# Nanobody side-chain swaps at the interface with SKA complex subunit 1

Target, SKA complex subunit 1: MRGRLTLAQINTTLQALHAAAASKYKILHQNPKSMPTAVCSLYHRFQEEETKETKGEIFVVEADLKEFTQLKMDKRFHTILNVLRHCQRVREVRGGRLVRYVLC

Starting nanobody (numbered sequentially, not by an antibody scheme): QVQLQESGGGLVQAGGSLRLSCAASGSISSFDVMGWYRQAPGKQRELVAHSTIGGTTFYADSVKGRFTISRDNAKNTVYLQMNSLKPEDTAVYYCNAFYLSRSRRPHEYWGQGTQVTVSS

Modelled complex:
Amino acid sequence: MRGRLTLAQINTTLQALHAAAASKYKILHQNPKSMPTAVCSLYHRFQEEETKETKGEIFVVEADLKEFTQLKMDKRFHTILNVLRHCQRVREVRGGRLVRYVLC
Amino acid sequence: QVQLQESGGGLVQAGGSLRLSCAASGSISSFDVMGWYRQAPGKQRELVAHSTIGGTTFYADSVKGRFTISRDNAKNTVYLQMNSLKPEDTAVYYCNAFYLSRSRRPHEYWGQGTQVTVSS
């Protein structure tokens, strides 16, 4: 663990990644015809972000973290993501100017 | 086993208020999303509001400004405060709870529903 990061900070970020994923996949689990317009827009974005490389996987993007959590997308956050990638808790899938964080 | 028990429904005059409650009991101590759906006769069940454990809420356009969802995570309970009720709010209201397990599988639970009837 790097000297400025605590286990608590890393666990908080991992929990936020899970919460964002759960919020996203709850929306994807619903019938889009029964959704408010704002939720329906999220549903369609989530579908558009799917790729062959992420099919069958659970992933979030930074916009999901902004939407569903109170995390700040700052330098510390990105440092913690690098730690989570090294520990094989998160995998990155890049494509279409988008980084997808796959939860492992 | 998870059980969702709604309460607080009933008959109310237009312009009135009701507060729905849904308590979750069973083996799951927390849910990622809890919320309310409603179904009027002959219509599809529709989302009314939901609240995530992270604090994000969503409302149907037809209830924005009138309905407020809240959660008490310690009691595993979600509430729906319904103000300025209209006859078109008449429906069976269903509690819904959702979590994404560590194996990345969705788990969803429904209450049996509570009737809300708004008379003109």

All structures and binding outcomes here were computed, and none was tested by experiment.

## CDR loops along the target's helices and strands

Round 1 made the swaps T56→F/R104→L. In CDR2, T56 had touched target F68; in CDR3, R104 had touched target I58 and hydrogen-bonded to the C104 backbone. Benchmarked against the starting design, the variant ranked higher for predicted binding and became the reference. F56 kept the contact with F68, and L104 lay against target I58, L103 and C104. Both nonpolar patches plausibly favored hydrophobic partners, although neither swap was tested alone.

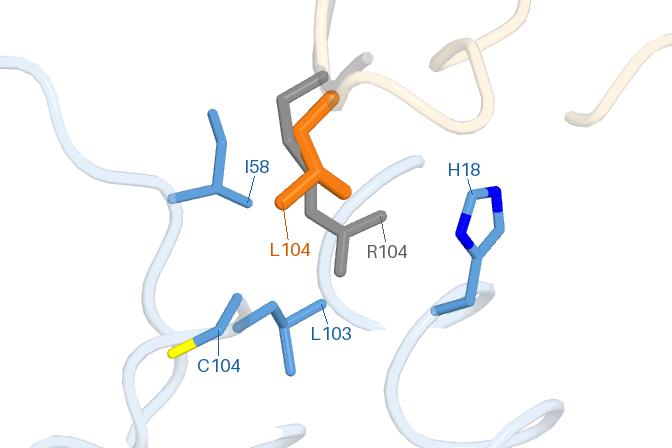
R104→L beside target I58, L103 and C104, with the old side chain gray, the new one orange and target residues blue. These views use one predicted model apiece and draw its polar contacts as dashes; a bond that most other predictions lack is treated as absent in the text.

Round 2 tried V33→I/E108→D. V33 in CDR1 had rested on target K26, while E108 in CDR3 formed a salt bridge with K26 and touched H29. Relative to the reference, the pair was predicted to bind worse. I33 added target A22, and the shorter D108 kept the salt bridge but missed H29. Binder Y37 also lost its hydrogen bond to K26, suggesting a disturbed fit around that lysine.

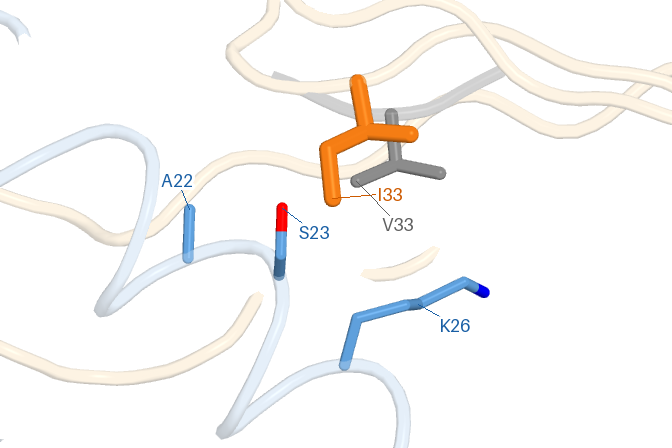
V33→I near target A22, S23 and K26.

Round 3 introduced F98→Y/L104→V. In CDR3, F98 had lain across target A22, Y25, K26 and H29, and L104 against I58, L103 and C104. The predicted outcome for target engagement was a large loss. Y98 touched K26 and hydrogen-bonded to H29 but left A22 and Y25, while V104 only grazed target E57. Reduced nonpolar contact at both sites was the likely cause.

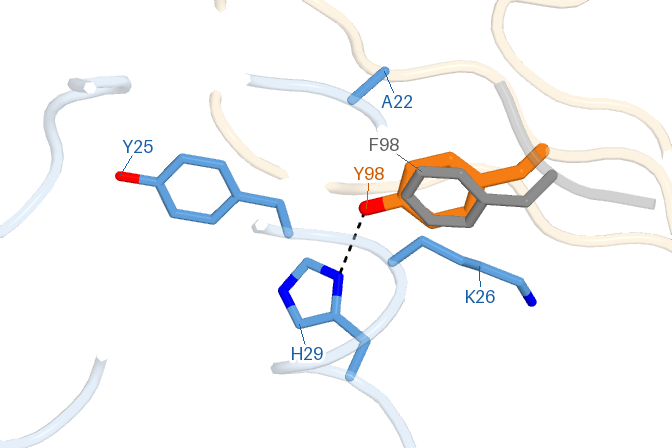
F98→Y with target A22, Y25, K26 and H29.

Round 4 combined T52→W/F58→Y in CDR2. T52 had just brushed target S23, and F58 had contacted P36, A38 and V39. Against the reference, the variant ranked far lower for predicted binding. W52 reached target S23 and F68; Y58 kept V39 and hydrogen-bonded to E67, but left P36 and A38. The added bulk may have fitted poorly despite the new contacts.

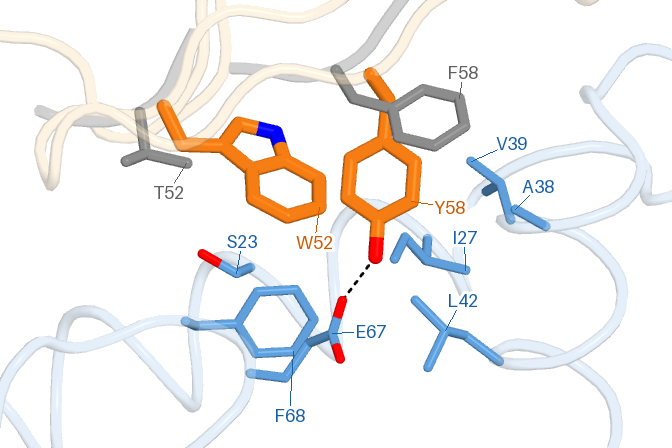
T52→W/F58→Y among target S23, A38, V39, E67 and F68.

Round 5 tested F56→W/L100→R. F56 had touched target F68, while L100 in CDR3 had contacted A21 and A22 and made a backbone hydrogen bond to H18. The pair was expected to bind far worse than the reference. The complex could not be modelled reliably, so crowding by tryptophan or a charge beside the alanines remained conjectures.

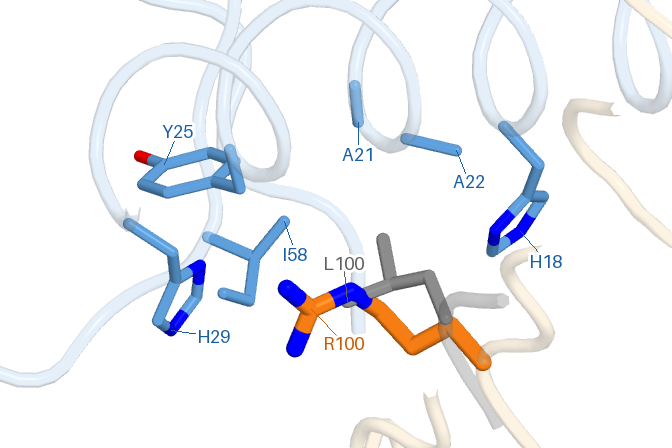
L100→R near target H18, A21 and A22.

Round 6 made the single swap F98→P, replacing the ring that covered target A22, Y25, K26 and H29. Predicted engagement fell sharply, and no dependable binding geometry emerged. Proline lacks the ring's broad surface and constrains the backbone, either of which could have mattered.

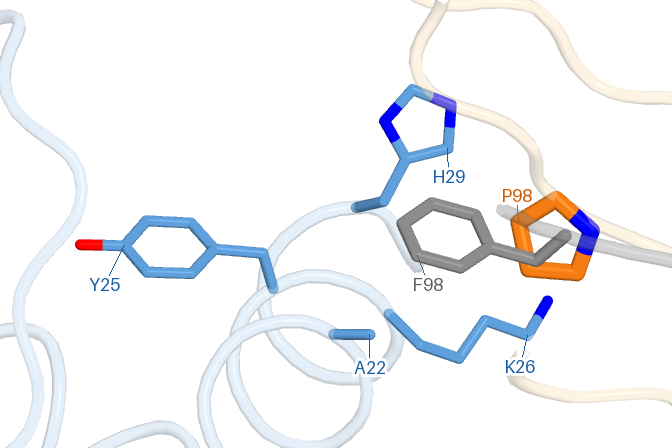
F98→P laid onto the earlier design's pose, with target A22, Y25, K26 and H29.

Round 7 paired T52→P/N96→V. T52 had skimmed target S23, and N96 in CDR3 had hydrogen-bonded to K26. Benchmarked against the reference, the variant ranked far lower for predicted binding. P52 remained peripheral, V96 touched K26 without a hydrogen bond, and binder F56 exchanged its packing against target F68 for a backbone bond. The lysine may have missed its polar partner, or proline may have distorted CDR2.

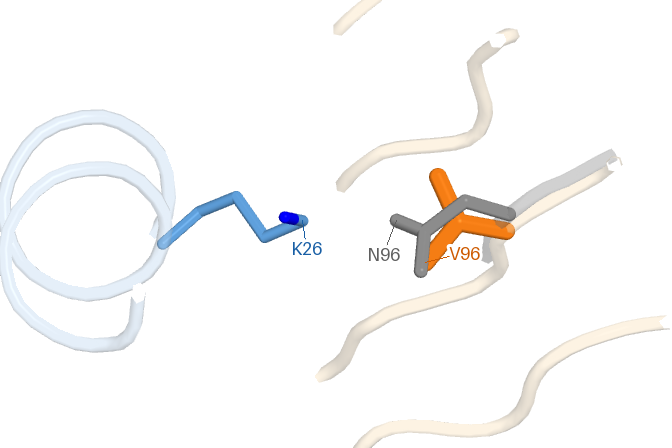
N96→V beside target K26.

Round 8 applied F58→V/F98→W. F58 had contacted target P36, A38 and V39, and F98 the helical face from A22 to H29. Relative to the reference, the pair was predicted to bind better, and it was carried forward. V58 retained P36 and V39, while W98 rested on K26 and H29. Binder F56 gained target V39, and framework D61 formed hydrogen bonds to target T37. The smaller valine may have let this edge settle closer.

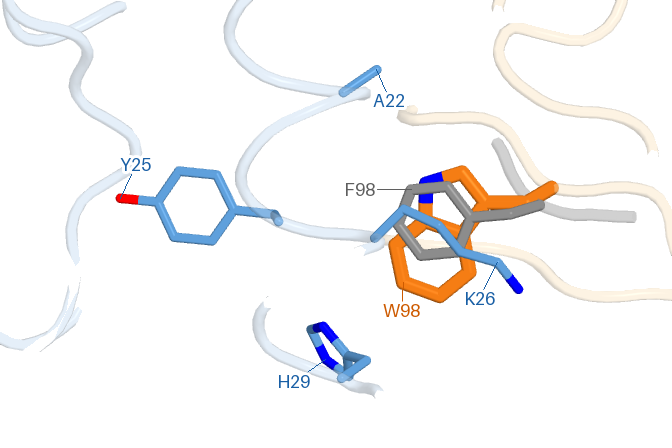
F98→W against target A22, Y25, K26 and H29.

## Aromatic anchors and the H18–A22 edge

Round 9 tried F56→Y/L100→Q. F56 had contacted target V39, E67 and F68; L100 had touched H18, A21 and A22 and kept its backbone bond to H18. The outcome was a loss in predicted engagement. The modelled nanobody shifted, placing Y56 among target L7, I10, L14, L84 and R89, and Q100 by R2, T79 and N82. Added polarity may have made the original site less attractive.

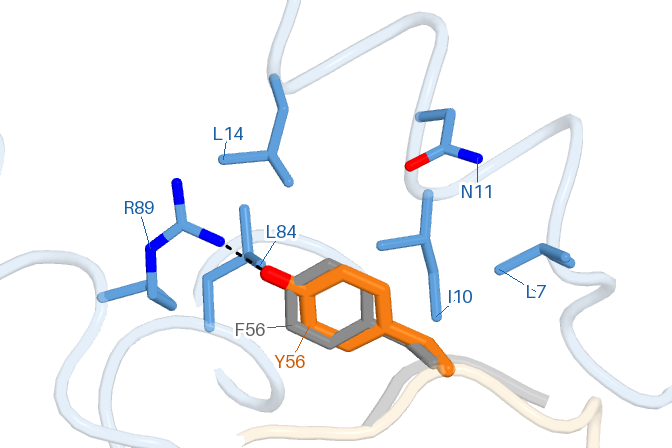
F56→Y near target L7, I10, L14, L84 and R89, with the old binder laid onto the new pose.

Round 10 tested W98→Q alone, replacing the indole that lay on target K26 and H29. The variant ranked far below the reference for predicted binding and could not be placed with confidence. As with proline, the result suggested that this position needed an aromatic surface.

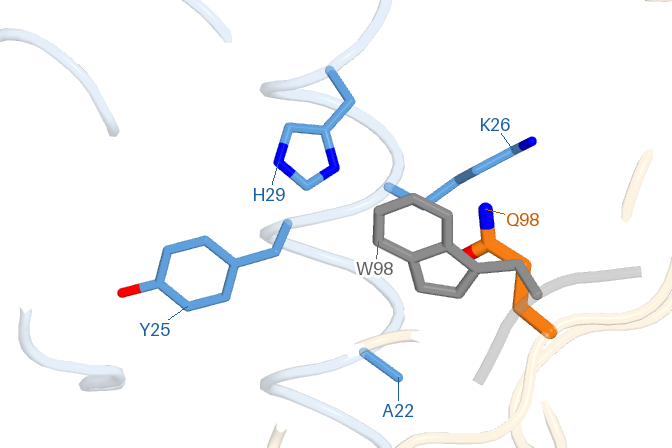
W98→Q with target A22, Y25, K26 and H29.

Round 11 made D32→S in CDR1, where the aspartate had hydrogen-bonded to target H18 and touched A22. Relative to the reference, it was expected to bind worse. S32 lost the bond and scarcely reached A22, and binder L104 left target I58. Serine was probably too short to stand in for the carboxylate.

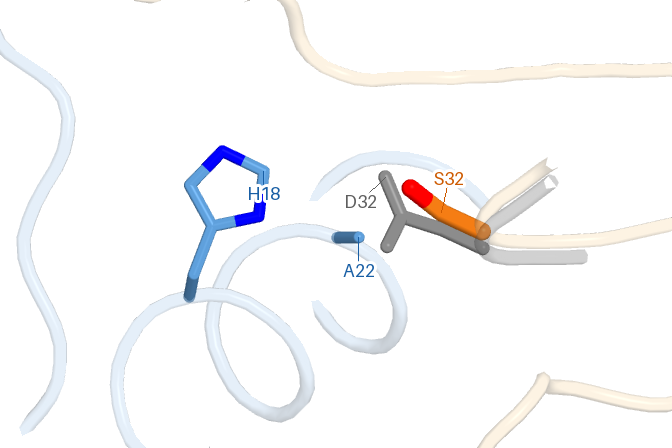
D32→S beside target H18 and A22.

Round 12 introduced V58→T/L100→T. V58 had contacted target P36 and V39, and L100 had lain along H18, A21 and A22. The predicted outcome for engagement was a large loss. No trustworthy structure resulted, though hydroxyl groups may have suited these largely nonpolar sites poorly.

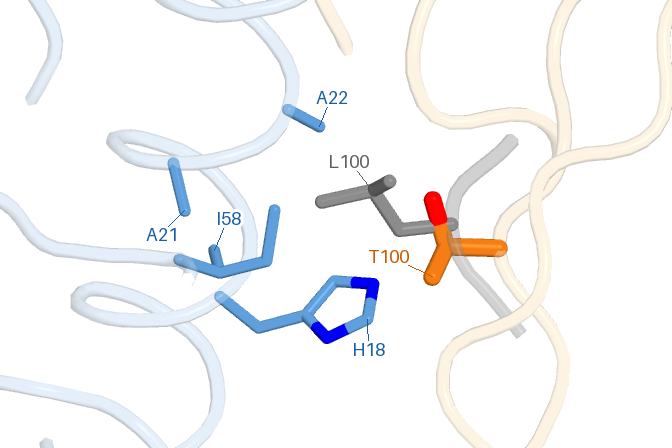
L100→T laid onto the earlier design's pose, with target H18, A21, A22 and I58.

Round 13 applied W98→F, restoring the original residue where tryptophan had touched target K26 and H29. Benchmarked against the reference, it ranked about equally for predicted binding, and W98 was kept. F98 covered A22, Y25 and K26. Either ring apparently sufficed, which pointed to F58→V as the main source of the gain in round 8.

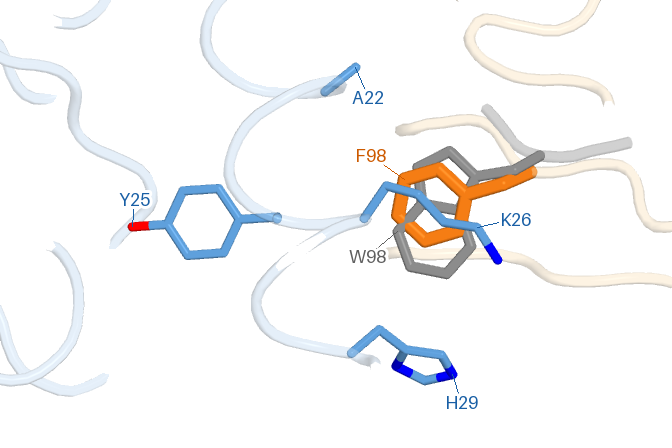
W98→F against target A22, Y25, K26 and H29.

Round 14 combined D32→Q/S101→D. D32 had bonded to target H18 and touched A22, while S101 in CDR3 had only brushed H18. The pair was predicted to bind worse than the reference. Q32 kept only A22, D101 found no stable partner, and binder L100 lost its backbone bond to H18. The relocated carboxylate apparently could not replace the original.

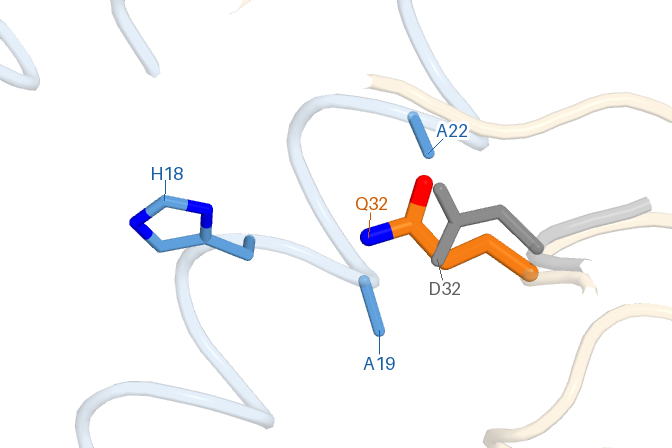
D32→Q near target H18, A19 and A22.

## CDR2 and CDR3 around the central helix

Round 15 tested T52→N/F56→P. T52 had rested on target S23, and F56 on V39, E67 and F68. Predicted engagement declined. N52 hydrogen-bonded to S23, but P56 only skimmed E67 and F68. Binder V58 lost target P36, and D61 lost its bonds to T37, suggesting that this side of the interface had loosened.

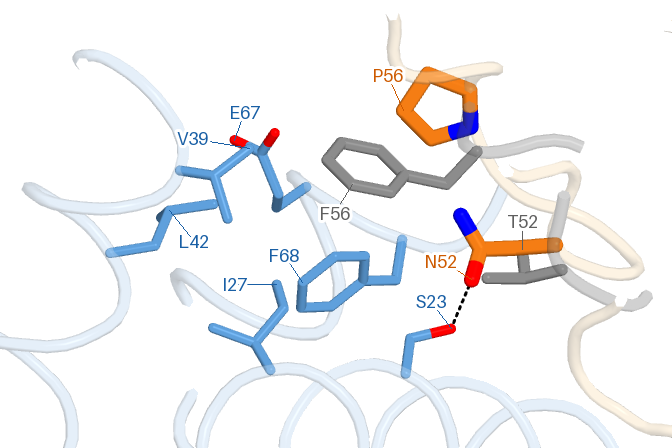
T52→N/F56→P among target S23, V39, E67 and F68.

Round 16 made P106→F at a CDR3 position that had no persistent contact with the target. Benchmarked against the reference, the variant ranked higher for predicted binding and replaced it. F106 lay against target Y25 and I58, and binder W98 gained contact and a hydrogen bond with A22. Bridging helix and strand with a nonpolar ring probably outweighed the lost bonds from binder D32 and L100 to target H18.

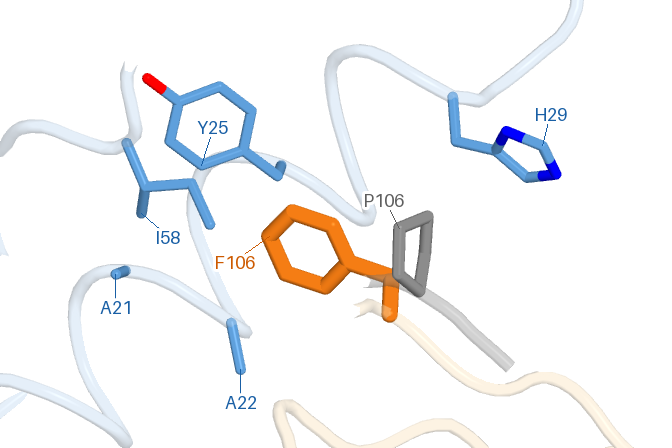
P106→F beside target Y25 and I58.

Round 17 paired N96→W/W98→Y. N96 had hydrogen-bonded to target K26, while W98 had covered A22, Y25, K26 and H29 and bonded to the A22 backbone. Relative to the reference, the pair was expected to bind worse. W96 touched K26 without bonding, and Y98 kept only A22 and K26. Binder V33 and H50 also left K26, consistent with crowding around the lysine.

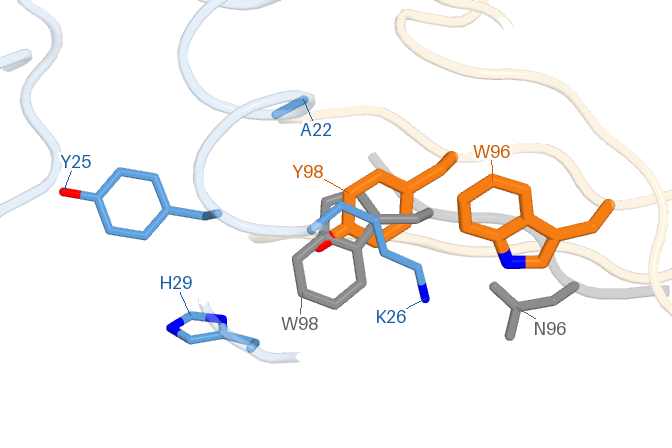
N96→W/W98→Y with target A22, Y25, K26 and H29.

## The interface as a whole

The best design came from round 16 and carried T56→F/F58→V/F98→W/R104→L/P106→F. It ranked far above the starting nanobody for predicted binding, with a confidently modelled interface.

Final sequence: QVQLQESGGGLVQAGGSLRLSCAASGSISSFDVMGWYRQAPGKQRELVAHSTIGGFTVYADSVKGRFTISRDNAKNTVYLQMNSLKPEDTAVYYCNAWYLSRSLRFHEYWGQGTQVTVSS

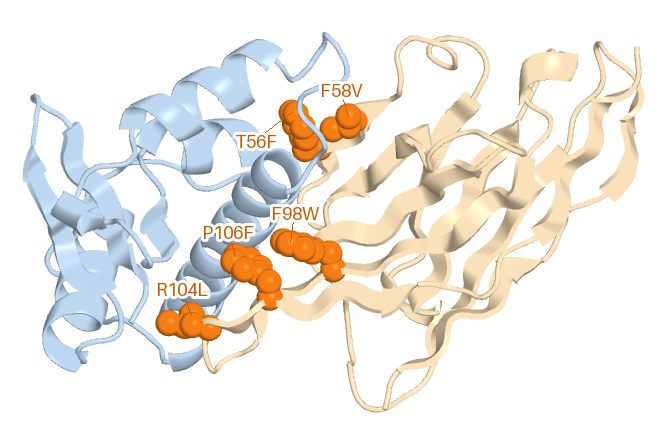
The final complex, with the target pale blue, the binder pale orange and side chains that differ from the start as orange spheres.

The predictions favored a nonpolar aromatic face at binder position 98, either tryptophan or phenylalanine, lying across target A22, Y25, K26 and H29. Around it, binder Y37, N96 and E108 supplied polar partners for target K26. Hydrophobic side chains suited the flanks: binder F56 and the compact V58 against target P36, V39 and F68, and binder L100, L104 and F106 against target Y25, I58 and L103. Aspartate was preferred at binder position 32, although its bond to target H18 was not essential.

The clearest swaps to avoid were those that removed the ring at position 98. The predictions also disfavored polar residues at 58 or 100, replacement of N96 or F56, and shortening of L104 or E108. Those cautions were less certain, because each came from paired swaps.